The binder covers a patch of a bacterial ribosome-associated protein where two helical stretches are joined by a short loop. Small side chains and accessible backbone fill the middle of the patch, and lysines, an arginine and a histidine lie around it. The binder is a minibinder of 81 residues that meets this surface mainly with its first and third helices. Every structure and outcome here is computed, and none has been confirmed by experiment.

Target sequence: MSEFTLNSGDEYIELYKVLKAEGMTSAGAEAKHAIAEGLVLVNNEVETRKRKKLLPGDLVSFNGETVKIVAAQ

Starting binder: SNESFEDLLESIKDIQMYVRILKDSEDPKDKKTYRQFKALLKEAEANIDKKDDDIYAAQSQKFMNVFMANSKLLKELLAAQ

Folding the sequences together gives this model.
Amino acid sequence: MSEFTLNSGDEYIELYKVLKAEGMTSAGAEAKHAIAEGLVLVNNEVETRKRKKLLPGDLVSFNGETVKIVAAQ
Amino acid sequence: SNESFEDLLESIKDIQMYVRILKDSEDPKDKKTYRQFKALLKEAEANIDKKDDDIYAAQSQKFMNVFMANSKLLKELLAAQ
Repeated sequence: MSEFTLNSGDEYIELYKVLKAEGMTSAGAEAKHAIAEGLVLVNNEVETRKRKKLLPGDLVSFNGETVKIVAAQ
Repeated sequence: SNESFEDLLESIKDIQMYVRILKDSEDPKDKKTYRQFKALLKEAEANIDKKDDDIYAAQSQKFMNVFMANSKLLKELLAAQ
């Protein structure tokens, strides 16, 4: 399971940006589409809000891959 | 709206990156994708100044369709970087 570390000073990251940053999709538009189609899970539940704010401890799953959001150190 | 404009700008940045990666490829498949992406970028640049949310949304839909159709190739290009 991969981890995405928030940037220093950020309390959250928007869902579609994680998909793009982790290479789970090849473009922001692809990420937004996947979320809208109900293909992305946040904490094991379907999430359709592309700008859902993700906090430390949140899990994002798409296409068999899972990423955990972690706080900046 | 501000959101439709921002979505379009993000797609333009994504496609500019791929155009840069594809520019020097000798693979015929990549050359076809390069031409498709260049044409789409030119269209988007012509539309950005029209300040019309419906035009922005239509353009963003075209970007989404093109990214989805080429998703495997684009992931391979990123992995090779």

At the outset, acidic residues in and just before binder helix 1 face target K20, K32, K50 and R51, while helix 3 lies along the target from S26 to H33. Each step is compared with the parent, meaning the best design up to that point.

## Step 1: E10I/D14F

In helix 1, binder E10 lies against target Y16 and forms salt bridges with K20 and K32. Binder D14 also pairs with target K20, touches A27 and hydrogen-bonds to the backbone of G28. Carrying E10I/D14F, the design is predicted to bind more weakly than the parent, which stays in place. The variant cannot be placed on the target with confidence. Hydrophobic side chains presumably leave the lysines without partners, though the cost cannot be divided between the substitutions.

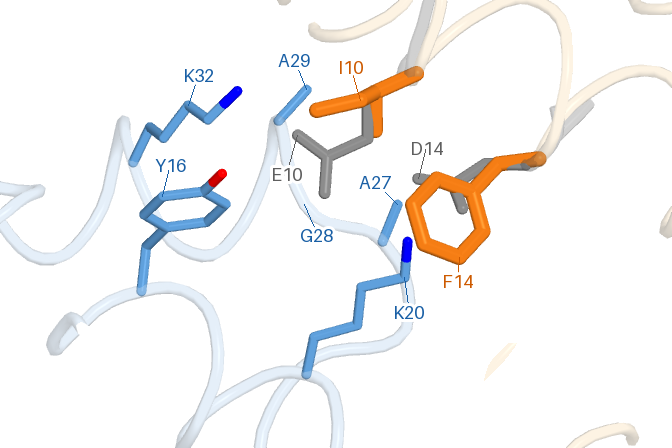
E10I/D14F is laid onto the parent's pose near target Y16, K20, G28 and K32, with old side chains gray, new ones orange and target residues blue. In every panel, a dashed line is a polar contact in that particular model; a bond that most other predictions lack is treated as absent in the text.

## Step 2: M64L

Binder M64, in helix 3, rests on target A29 and H33. M64L makes predicted binding much stronger, and the variant becomes the parent. Leucine touches the same residues. Elsewhere, binder K75 gains a hydrogen bond to the backbone of target M24, while binder E3 and D7 lose their salt bridges to target R51 and D7 eases away from target K32. Leucine is less flexible than methionine and may fit this spot at a lower cost in ordering.

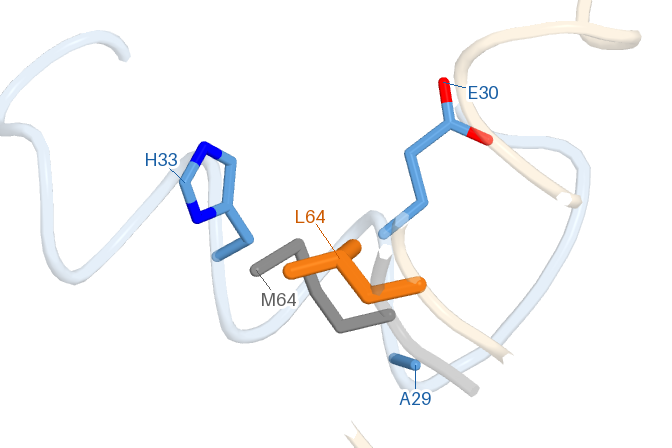
M64L is shown beside target A29, E30 and H33.

## Step 3: L77R

Binder L77 sits late in helix 3 and has no lasting contact with the target. If L77R is introduced, binding is expected to improve, so the substitution is carried forward. The arginine makes no lasting contact either, although binder K75 now settles against target S26. The effect may be indirect, since the contacts at position 77 do not explain it.

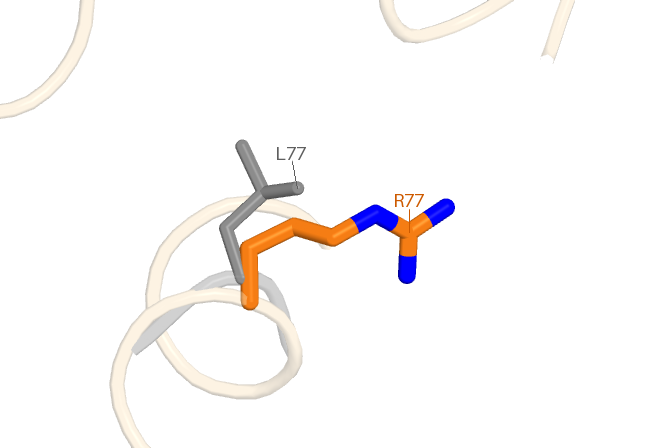
L77R is shown with no target residue near enough to draw.

## Step 4: L64M

This substitution returns methionine to the place where binder L64 meets target A29 and H33. L64M is flagged as probably far looser than the parent in the prediction, and leucine stays. Methionine reaches the same partners, and binder D7 regains its salt bridge to target R51. The preference for leucine thus holds with or without binder R77, which suggests that fit at position 64 matters more than that salt bridge.

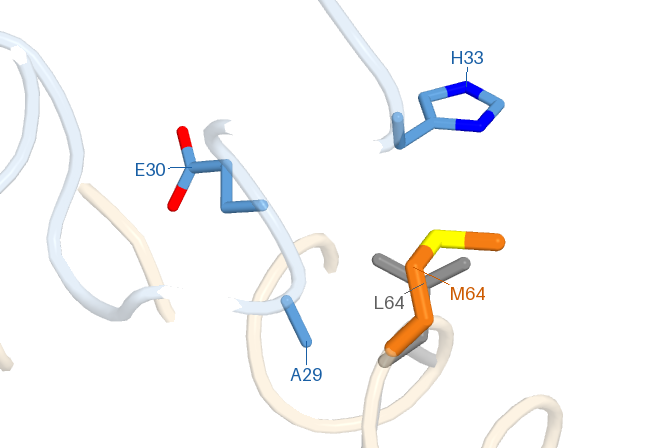
L64M is shown beside target A29, E30 and H33.

## Step 5: E10F

In the parent, binder E10 bridges target K20 and K32. With E10F, the binder's modelled hold on the target loosens greatly, and the substitution is dropped. No reliable bound arrangement emerges. An aromatic ring can lie against a lysine, but here it apparently cannot replace a carboxylate shared between two positive charges.

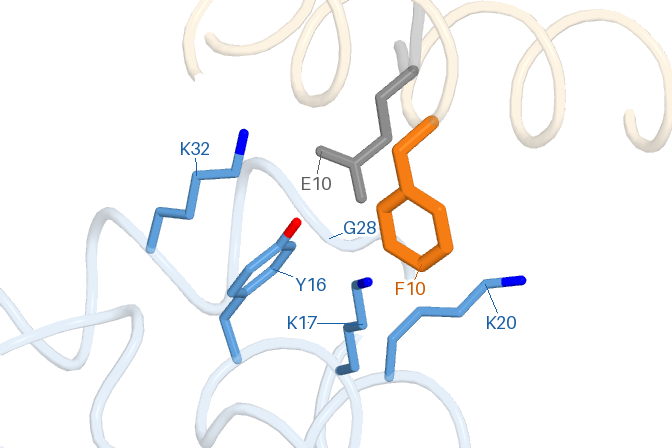
E10F is shown among target Y16, K17, K20 and K32.

## Step 6: E6R/F67A

Binder E6, in helix 1, only grazes target R51, while binder F67, in helix 3, covers target A27 and A29. Carrying E6R/F67A, the design is predicted to be a much weaker binder, and the parent stands. R6 lies against target R51, bringing like charges together, and A67 merely brushes target S26. Among other shifts, binder E10 loses its bridge to target K20 and binder L74 leaves target S26, although binder E3 and D7 regain target R51. Both repulsion and the loss of the ring could contribute.

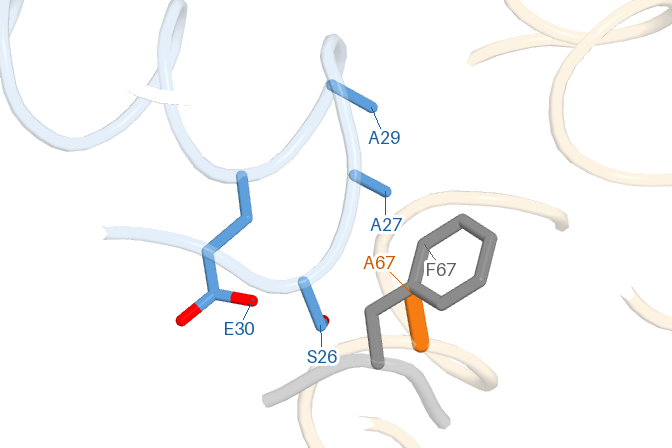
F67A is shown with target S26, A27, A29 and E30.

## Step 7: I55M

Binder I55 lies in helix 3 and does not steadily touch the target. I55M makes computed binding about the same, so isoleucine is retained. Methionine also stays clear of the target, which probably explains the tolerance. The bridge from binder E10 to target K20 disappears without evident cost, a caution against reading much into a single modelled contact.

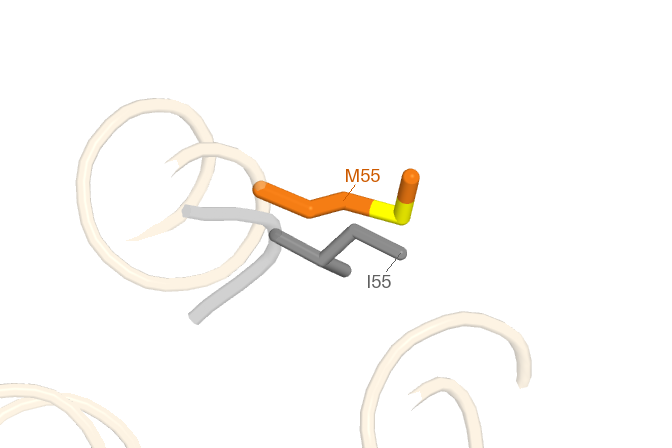
I55M is shown with no target residue within drawing distance.

## Step 8: E3K/L74Y

Binder E3, in the loop before helix 1, pairs with target K50, and binder L74, in helix 3, leans on target S26. If E3K/L74Y is introduced, binding is expected to weaken sharply, and neither substitution is kept. The variant's position on the target is uncertain. Lysine may be repelled by target K50 and tyrosine may crowd the target loop, but this step cannot separate the two.

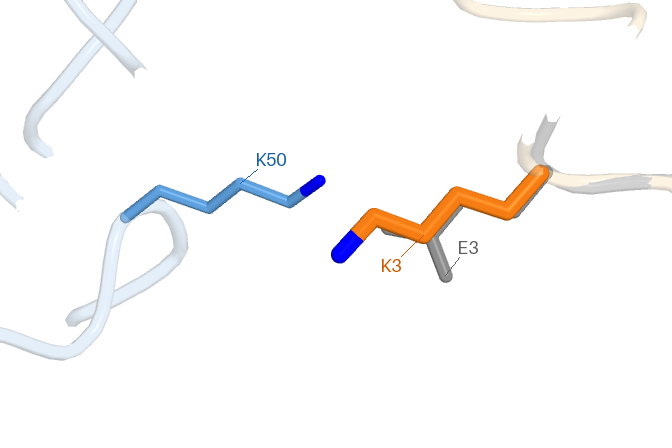
E3K is laid onto the parent's pose beside target K50.

## Step 9: K75A

Binder K75, in helix 3, runs along target T25 and S26. K75A is flagged as a probable large loss of computed affinity and is set aside. Alanine scarcely reaches S26, and the hydrogen bond from binder S71 to target E30 is lost, while binder F67 comes to touch E30. The long lysine side chain probably supplies a packing surface that a methyl group cannot.

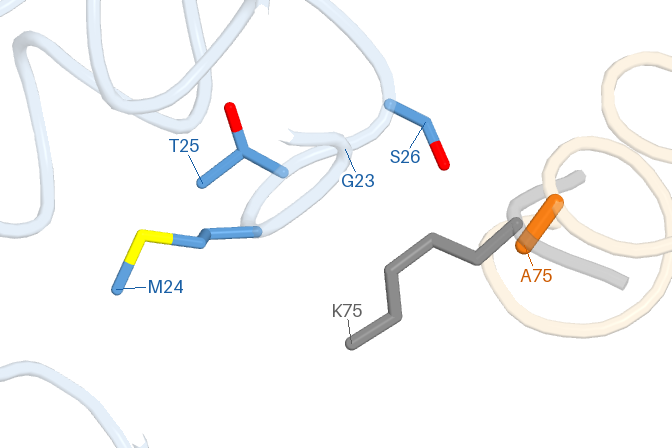
K75A is shown next to target G23, M24, T25 and S26.

## Step 10: E10K

This substitution reverses the charge of binder E10, the partner of target K20 and K32. With E10K, the predicted hold is far looser, and glutamate remains. The binder finds no dependable placement, most likely because a lysine set between two target lysines turns attraction into repulsion.

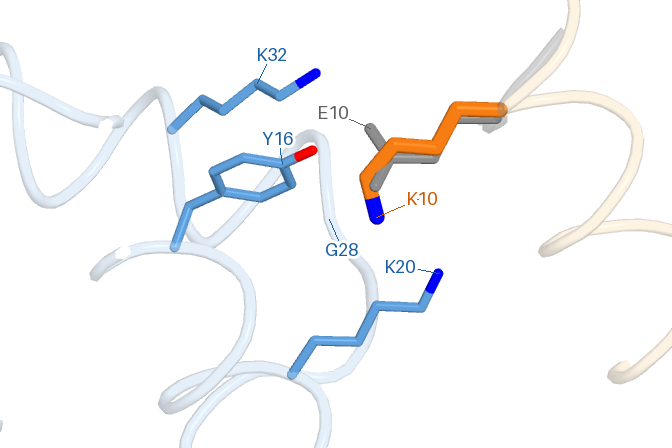
E10K is laid onto the parent's pose near target Y16, K20, G28 and K32.

## Step 11: D7N/E10Q

In helix 1, binder D7 pairs with target K32, and binder E10 with both K20 and K32. Carrying D7N/E10Q, the design is predicted to bind much more weakly than the parent and is not pursued. Its bound geometry is uncertain. The amides keep roughly the size of the acids and can still form hydrogen bonds, so the result points to a need for negative charge at one or both positions.

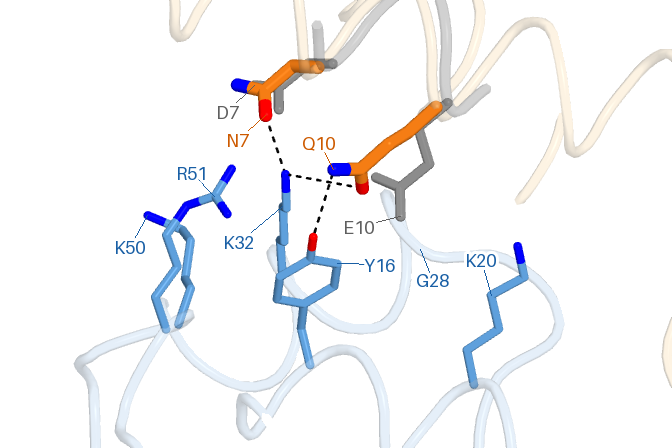
D7N/E10Q is shown with target Y16, K20, K32, K50 and R51.

## Step 12: F67L

The ring of binder F67 spans target A27 and A29. F67L makes modelled binding weaker, so phenylalanine is kept. Leucine holds on to A27 but no longer reaches A29. The small alanines probably leave a shallow surface that a broad ring covers better than a branched aliphatic group.

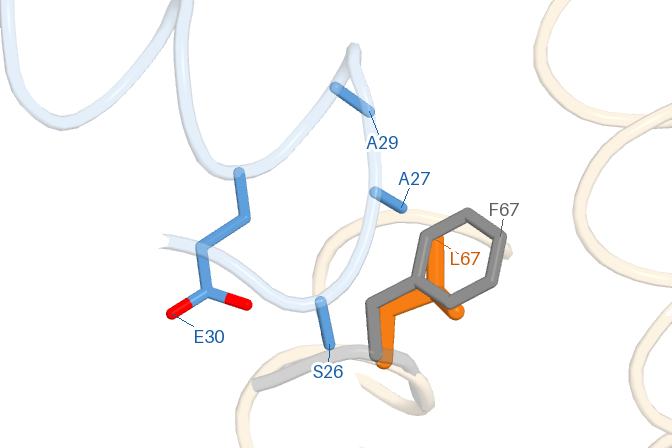
F67L is shown with target S26, A27, A29 and E30.

## Step 13: E3Y/S4I

Binder E3 forms a salt bridge with target K50, and its neighbour S4, at the start of helix 1, has no regular target partner. If E3Y/S4I is introduced, binding is predicted to improve, and both substitutions enter the parent. Y3 lies against target R51, while I4 stays off the target. Binder D7 now nestles against target K32 and pairs with R51. Tyrosine may help position the arginine, as aromatic rings often do, but a contribution from I4 cannot be excluded.

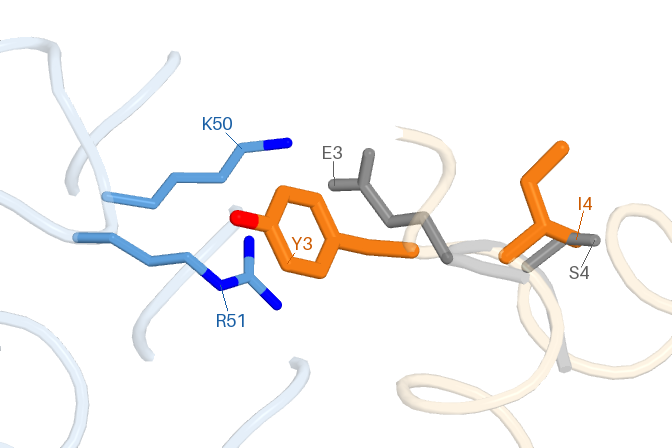
E3Y/S4I is shown near target K50 and R51.

## Step 14: L74R

Binder L74 sits against S26 in the target loop. The prediction flags L74R as probably far looser than the parent, which is retained. No trustworthy placement is obtained. A long, charged side chain may be hard to accommodate where leucine makes a close contact.

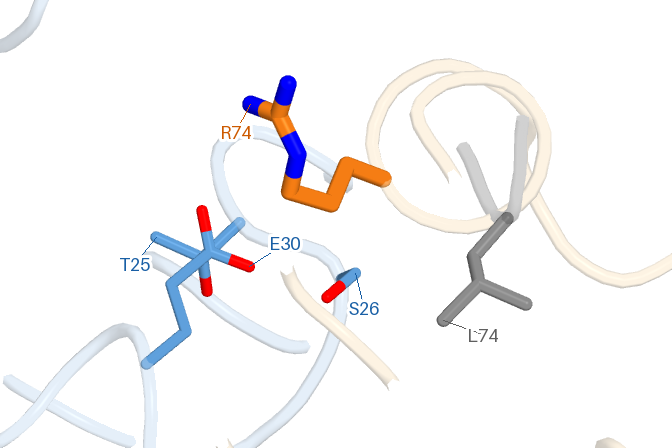
L74R is laid onto the parent's pose near target T25, S26 and E30.

## Step 15: L64I/S71Y

Binder L64 contacts target A29 and H33, and binder S71, two turns along helix 3, hydrogen-bonds to target E30. With L64I/S71Y, the computed hold loosens greatly, and the pair is discarded. The complex is too uncertain for new contacts to be assigned. Isoleucine branches closer to the backbone than leucine, and tyrosine is far bulkier than serine, so either could unseat the helix.

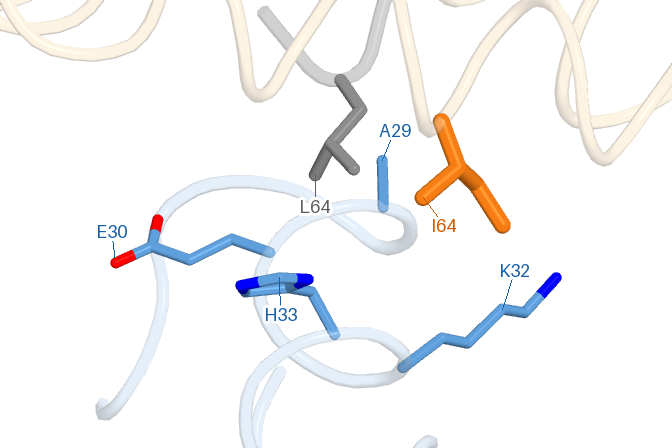
L64I is shown beside target A29, E30, K32 and H33.

## Step 16: L74V

This substitution shortens binder L74, the neighbour of target S26, while keeping it hydrophobic. Carrying L74V, the design is expected to bind far more weakly than the parent, so leucine stays. Valine makes only glancing contact with S26. Taken with L74R, this suggests that the position needs both nonpolar character and enough reach, although valine's lower helix propensity may also count.

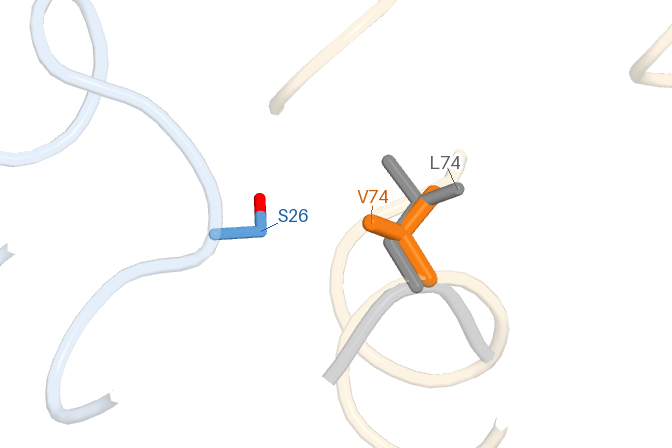
L74V is shown beside target S26.

## Step 17: I15A/L78R

In the parent, neither binder I15, in helix 1, nor binder L78, near the end of helix 3, keeps a steady contact with the target. I15A/L78R makes predicted binding stronger, and the variant becomes the parent. R78 hydrogen-bonds to the backbone of target K20, while A15 has no target partner. Arginine's reach to the backbone is a plausible cause, but neither substitution is tested alone.

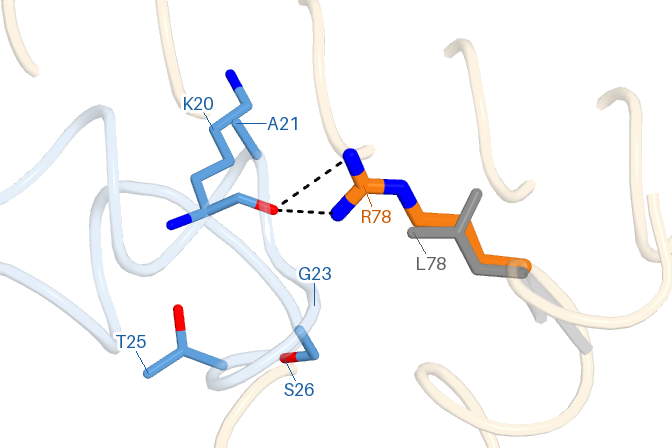
L78R is shown with target K20, A21, G23, T25 and S26.

## Step 18: K75R

Binder K75 lies across target T25 and S26. If K75R is introduced, binding is expected to stay about the same, and the parent keeps its lysine. Arginine covers the same residues. Together with K75A, this suggests that either long, basic side chain serves here, whereas alanine is too short.

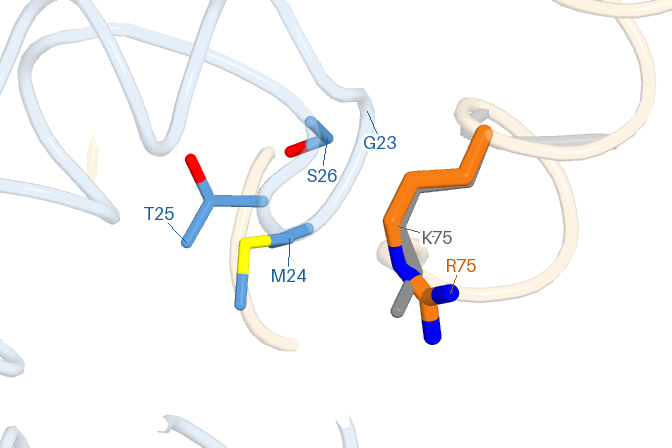
K75R is shown next to target G23, M24, T25 and S26.

## The resulting design

The best design overall is the one from step 17. It carries E3Y/S4I/I15A/M64L/L77R/L78R, has a confidently modelled interface, and is predicted to bind far more strongly than the starting binder.

Final binder: SNYIFEDLLESIKDAQMYVRILKDSEDPKDKKTYRQFKALLKEAEANIDKKDDDIYAAQSQKFLNVFMANSKLLKERRAAQ

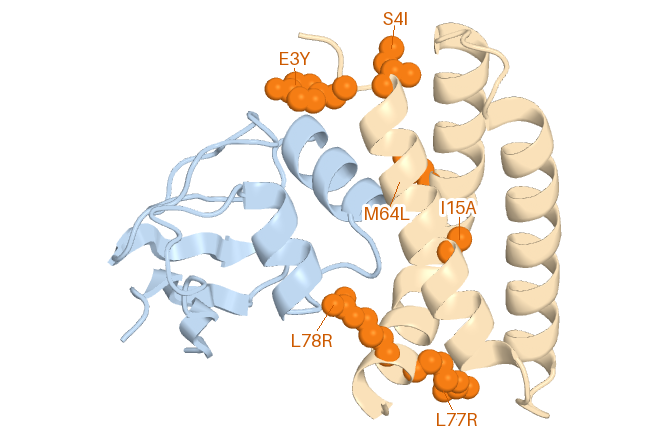
The whole final complex is shown with the target pale blue, the binder pale orange and the side chains that differ from the start as orange spheres.

The predictions favor an acidic face on helix 1, with binder E6, D7, E10 and D14 set against target K20, K32 and R51. The evidence is clearest for E10, since every variant that replaces it fares worse. Binder Y18 adds a hydrogen bond to the backbone of target S26, though it is never varied. At the edge, tyrosine at binder position 3 is favored in combination with I4.

On helix 3, the predictions favor closely fitted side chains: leucine at 64 against target A29 and H33, phenylalanine at 67 over A27 and A29, leucine at 74 on S26, and lysine or arginine at 75 along T25 and S26. Binder M68 touches target H33 and binder S71 bonds to target E30, but neither is tested alone. Arginine is favored at 77 and, together with A15, at 78. The changes to avoid in the binder are removing or reversing the charge at 10, restoring methionine at 64, shortening the side chain at 67, 74 or 75, and placing arginine at 74.